# Mutating a nanobody against a Brevundimonas ArsR/SmtB regulator

The starting design was a nanobody (VHH) that sat with all three CDR loops against its target, a metalloregulator ArsR/SmtB family transcription factor from Brevundimonas. Nothing was tested at the bench: all structures and effects on binding are model predictions.

Target sequence: MQPLSHPPDDALSLERIFHALGDPARLTIFRRIARGDGLACGEVCAVMPRSTLSVHTRILRDAGLIRSERRGKSVISRVRAEALEARFPGLLNLALTAPAVTFD

Starting nanobody: QVQLVETGGGLVQTGGSLRLSCKASGRTYSVFSMGWFRQAPGKERDFVAKIWFGDGSTTYADSVKGRFTISRDNASNMVYLLMNNLKPEDTAVYYCAASSKLSEYRVGEDFFDYWGQGTQVTVSS

Numbering runs sequentially along each chain, without an antibody scheme. In CDR1, Y29 lay against target E85, P89 and G90 and hydrogen-bonded to the backbone of N93, while F32 rested on target L92, N93 and L96. W52 in CDR2 covered target A34 and R35. In CDR3, L102 met target A34, V79 and L96, and E104 held target R35 through packing, a salt bridge and a backbone-to-backbone hydrogen bond.

Each design was built from, and compared with, the best one so far, called the baseline. Mutations always refer to the nanobody.

## L102->E

L102 in CDR3 sat against target A34, V79 and L96. Replacing it with glutamate was predicted to impair binding severely, and the design had no reliable pose. Those three target side chains are nonpolar, so a carboxylate would probably give up its water and find no partner in return.

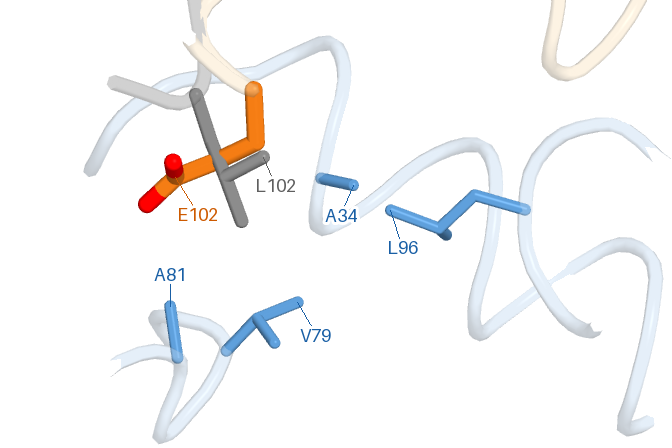
L102->E beside target A34, V79, A81 and L96, with the old side chain in gray, the new one in orange and the target's residues in blue. The close-ups each come from a single predicted structure, whose polar contacts are dashed; only those that persist from model to model count as bonds in the text.

## V31->L

V31 in CDR1 only grazed target N93. With leucine there, predicted affinity decreased sharply, and the nanobody could not be placed with confidence. So faint a contact does not explain the loss, though valine may help shape the loop.

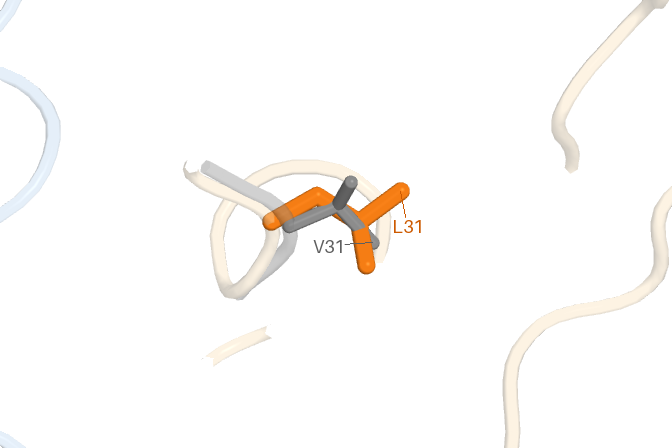
V31->L, with no target residue near enough to be drawn.

## W52->L

The CDR2 residue W52 lay across target A34 and R35. Leucine was predicted to destabilize the complex greatly, and no dependable pose emerged. An indole offers a broad, flat face to an arginine side chain, which the smaller leucine probably could not replace.

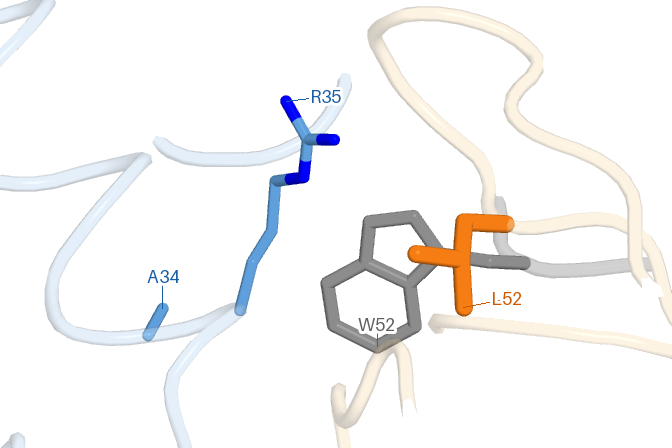
W52->L next to target A34 and R35.

## F32->W

F32 in CDR1 rested on the target helix carrying L92, N93 and L96. Tryptophan brought a large decrease in predicted affinity and left the pose uncertain. The residue was still aromatic, but its double ring may have been too big for the space.

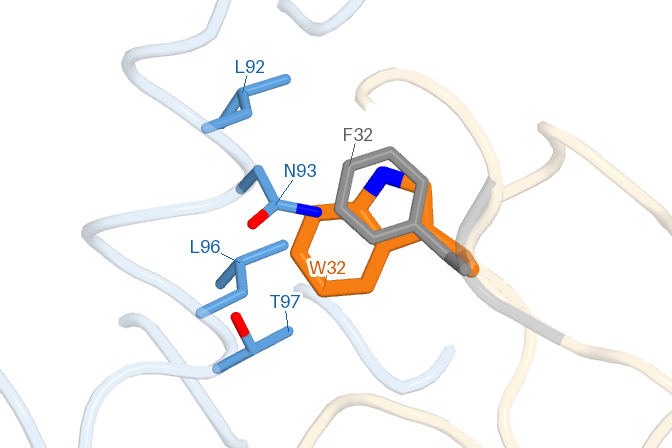
F32->W, overlaid on the baseline's pose, with target L92, N93, L96 and T97.

## Y29->A

Y29 in CDR1 contacted target E85, P89 and G90 and hydrogen-bonded to the backbone of N93. Trimming it to alanine was predicted to impair binding, though less than the preceding mutations. The pose was again unresolved. A methyl group presumably could not cover the loop surface that the ring had spanned.

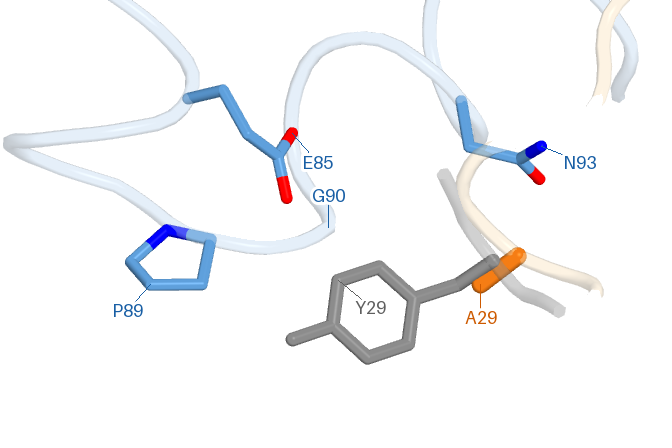
Y29->A near target E85, P89, G90 and N93.

## S30->T

S30 in CDR1 had no consistent contact with the target. Threonine was predicted to improve binding, and this design became the baseline. T30 brushed target E85, and D55 in CDR2 gained a salt bridge with target R35. The branched side chain may have steadied CDR1, since its own contact seemed too light to account for the gain.

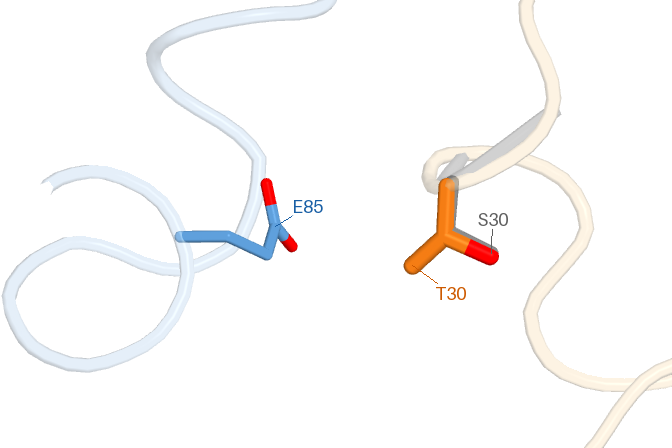
S30->T beside target E85.

## G54->D

G54 in CDR2 made only glancing contact with target L96 and T97. Predicted affinity decreased steeply with aspartate, and no trustworthy pose was found. A charge was probably a poor match for the leucine and the threonine methyl group facing this position.

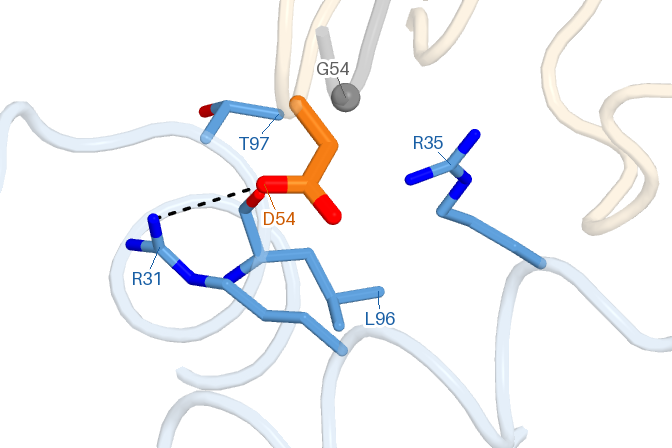
G54->D with target R31, R35, L96 and T97.

## G54->P

The same glycine, just within reach of target L96 and T97, was next changed to proline. This was predicted to stabilize the complex, and the design, carrying T30 and P54, became the baseline. P54 nestled against both target residues, although Y29 lost contact with target P89 and D55 lost its salt bridge to target R35. The compact nonpolar ring likely filled a gap and may also have stiffened the loop.

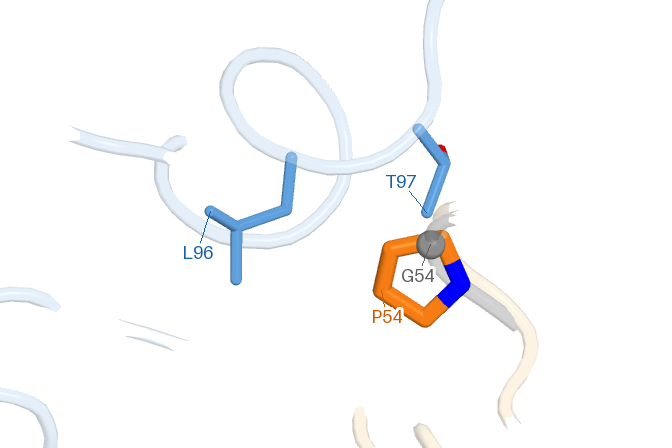
G54->P against target L96 and T97.

## S103->N

S103 in CDR3 leaned on target D37. Asparagine left predicted affinity essentially unchanged, so the baseline kept its serine. N103 skimmed target A34, R35, G36 and D37, and Y29 regained contact with target P89. Trading one firm contact for several light ones apparently came out even.

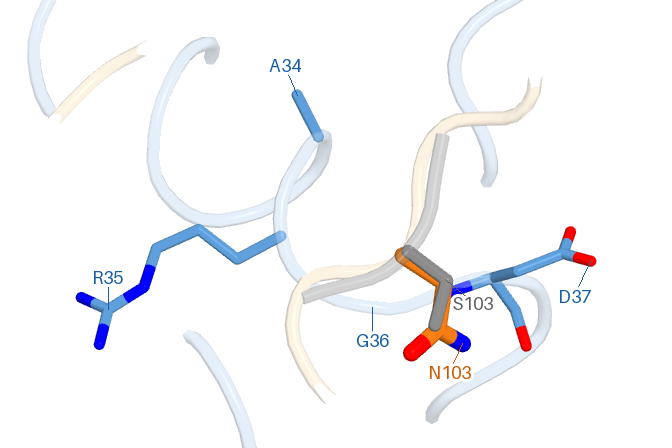
S103->N alongside target A34, R35, G36 and D37.

## F32->M, L102->Y and E104->S

In the baseline, F32 contacted target L92, N93, L96 and T97, and L102 contacted target A34, V79, A81 and L96. E104 packed against target R35 and made a salt bridge and a backbone hydrogen bond with it. Together, the three mutations were predicted to impair binding heavily, with no settled pose. Losing a ring at 32, adding bulk at 102 and shortening 104 could each have contributed.

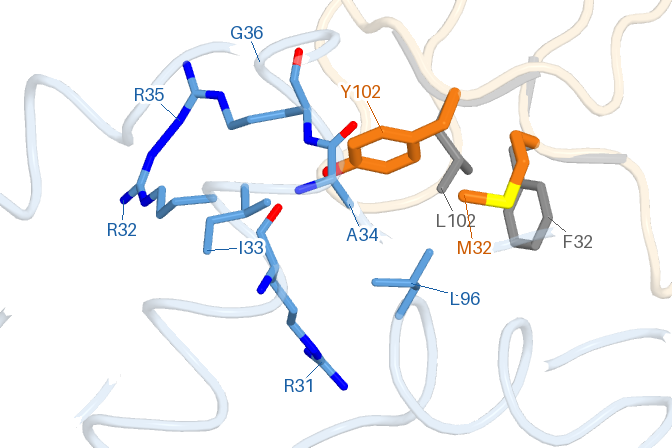
L102->Y and F32->M, overlaid on the baseline's pose, near target residues R31 through G36 and L96.

## R27->F, F32->D and S103->G

R27 in CDR1 grazed target E85, F32 sat on the target helix around L96, and S103 met target D37. The combination was predicted to destabilize the complex severely and yielded no credible pose. Aspartate between two target leucines was a plausible cause, but its effect could not be separated from the others.

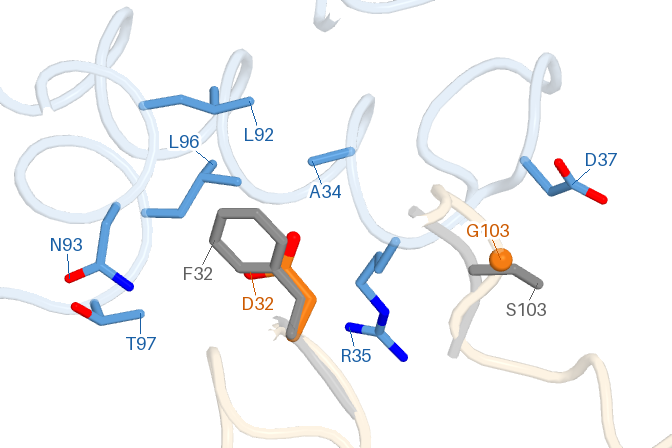
F32->D and S103->G, overlaid on the baseline's pose, with target A34, R35, D37, L92, N93, L96 and T97.

## P54->N

P54 sat against target L96 and T97. With asparagine, predicted affinity decreased, and the nanobody adopted a different pose. N54 hydrogen-bonded to the backbone of target I33 and V79, made a backbone-to-backbone bond with A34, and packed against A34, R78 and V79. The amide found polar partners elsewhere, but the new arrangement apparently did not make up for the one it replaced.

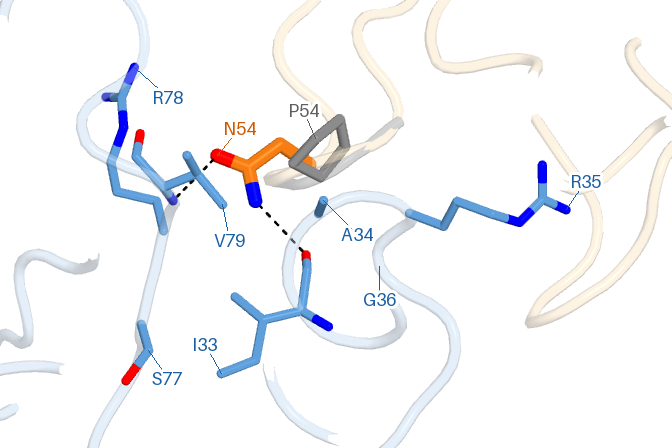
P54->N, with the earlier nanobody overlaid on the new pose, near target I33, A34, R35, R78 and V79.

## F32->K, S103->R and R106->K

F32 covered target L92, N93, L96 and T97, while in CDR3, S103 pressed on target D37 and R106 just reached it. A large decrease in predicted affinity followed these three mutations, and the pose was indeterminate. Lysine's charge probably suited the leucine-rich helix poorly, although the CDR3 mutations may have shared the blame.

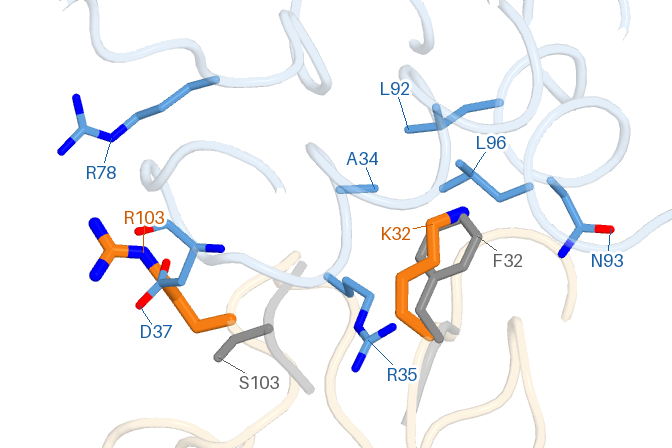
F32->K and S103->R, overlaid on the baseline's pose, with target A34, R35, D37, R78, L92, N93 and L96.

## L102->W

L102 occupied the patch formed by target A34, V79, A81 and L96. Tryptophan was predicted to impair binding drastically, and no convincing placement remained. Taken with the glutamate and tyrosine designs, this suggested a site that selects for modest size as well as nonpolar character.

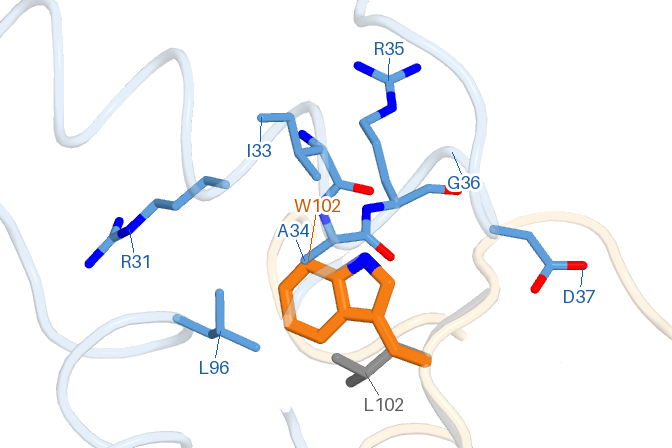
L102->W, overlaid on the baseline's pose, among target R31, I33, A34, R35, G36, D37 and L96.

## F32->L

The ring of F32 spanned target L92, N93, L96 and T97. Changing it to leucine was predicted to destabilize the complex markedly, and the pose could not be pinned down. Since both a smaller aliphatic residue and the larger tryptophan fared badly as single mutations, the site probably depends on the particular shape of a phenyl ring.

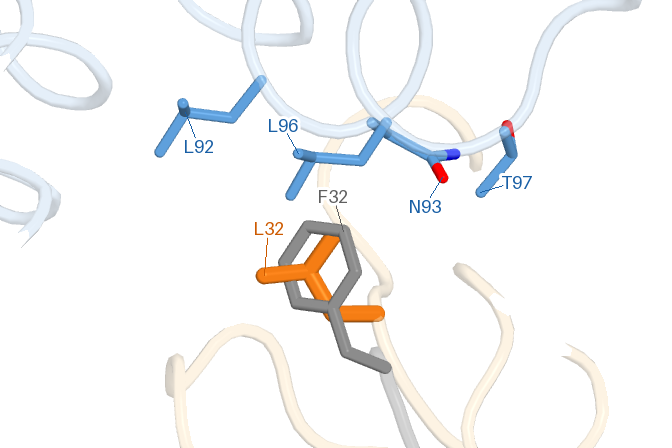
F32->L facing target L92, N93, L96 and T97.

## F32->Y, P54->Y and Y105->I

F32 and P54 both contacted target L96 and T97, with F32 also reaching L92 and N93. Y105 in CDR3 lay on target G36. Predicted affinity decreased greatly for the triple mutant, which lacked a reliable pose. An added hydroxyl at 32 and a large ring at 54 may have crowded the same helix, but no single mutation could be held responsible.

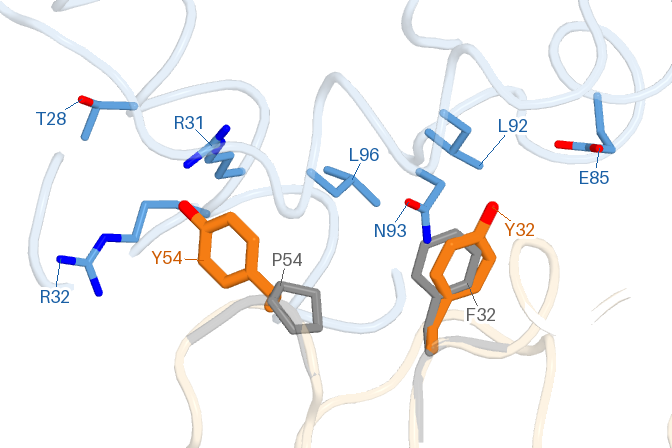
F32->Y and P54->Y, overlaid on the baseline's pose, with target T28, R31, R32, E85, L92, N93 and L96.

## S103->N, E104->M and Y105->F

These consecutive CDR3 residues met target D37, R35 and G36, respectively, with E104 supplying a salt bridge. The set was predicted to improve binding, and all three mutations joined T30 and P54 in the baseline.

N103 lightly touched target A34, R35 and G36. M104 gave up the salt bridge but kept the packing and backbone hydrogen bond with target R35, and F105 now lay against target R35 and D37. Nonpolar packing along the arginine may have outweighed an exposed ion pair. S103->N had been neutral alone, which pointed to the other two mutations or to the combination, without singling out either.

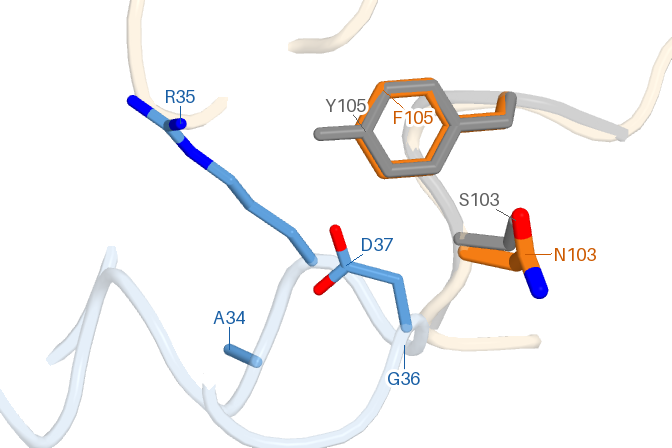
Y105->F and S103->N beside target A34, R35, G36 and D37.

## P54->K

In the new baseline, P54 rested on target L96. Lysine was predicted to impair binding severely and gave no well-defined pose, so proline stayed. As with aspartate, a charge probably fitted this nonpolar contact poorly, and the loop also lost proline's rigidity.

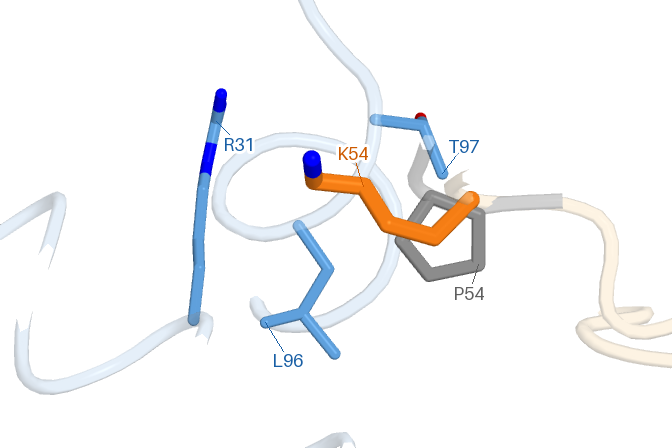
P54->K near target R31, L96 and T97.

## The final design and what the target favors

The best design carried S30->T, G54->P, S103->N, E104->M and Y105->F. Its predicted affinity was far higher than that of the starting design, and its interface was modelled with confidence.

Final nanobody: QVQLVETGGGLVQTGGSLRLSCKASGRTYTVFSMGWFRQAPGKERDFVAKIWFPDGSTTYADSVKGRFTISRDNASNMVYLLMNNLKPEDTAVYYCAASSKLNMFRVGEDFFDYWGQGTQVTVSS

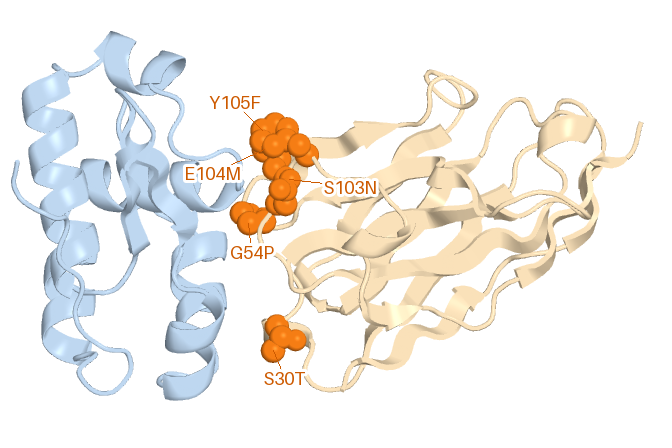
The whole final complex, with the target in pale blue, the nanobody in pale orange and side chains that differ from the start as orange spheres.

The predictions favored closely fitted nonpolar side chains around target L96, which nanobody F32, P54 and L102 all contacted. Position 32 preferred a phenyl ring on the target helix from L92 to T97, position 54 a compact proline, and position 102 a mid-sized aliphatic residue against target A34, V79 and A81. At the edge, tyrosine at 29, finally resting on target G90 and N93, was favored over alanine, and threonine at 30 over serine.

Target R35 was the other focus. In the final design, nanobody W52, M104 and F105 packed around it, M104 hydrogen-bonded to its backbone, and D55 again supplied a salt bridge. The predictions favored a broad aromatic at 52 and did not require an acid at 104.

They argued against charges at 54 or 102, tryptophan at 32 or 102, and smaller replacements for Y29, F32 or W52. Even a conservative mutation at a residue with little contact, V31->L, carried a large predicted cost.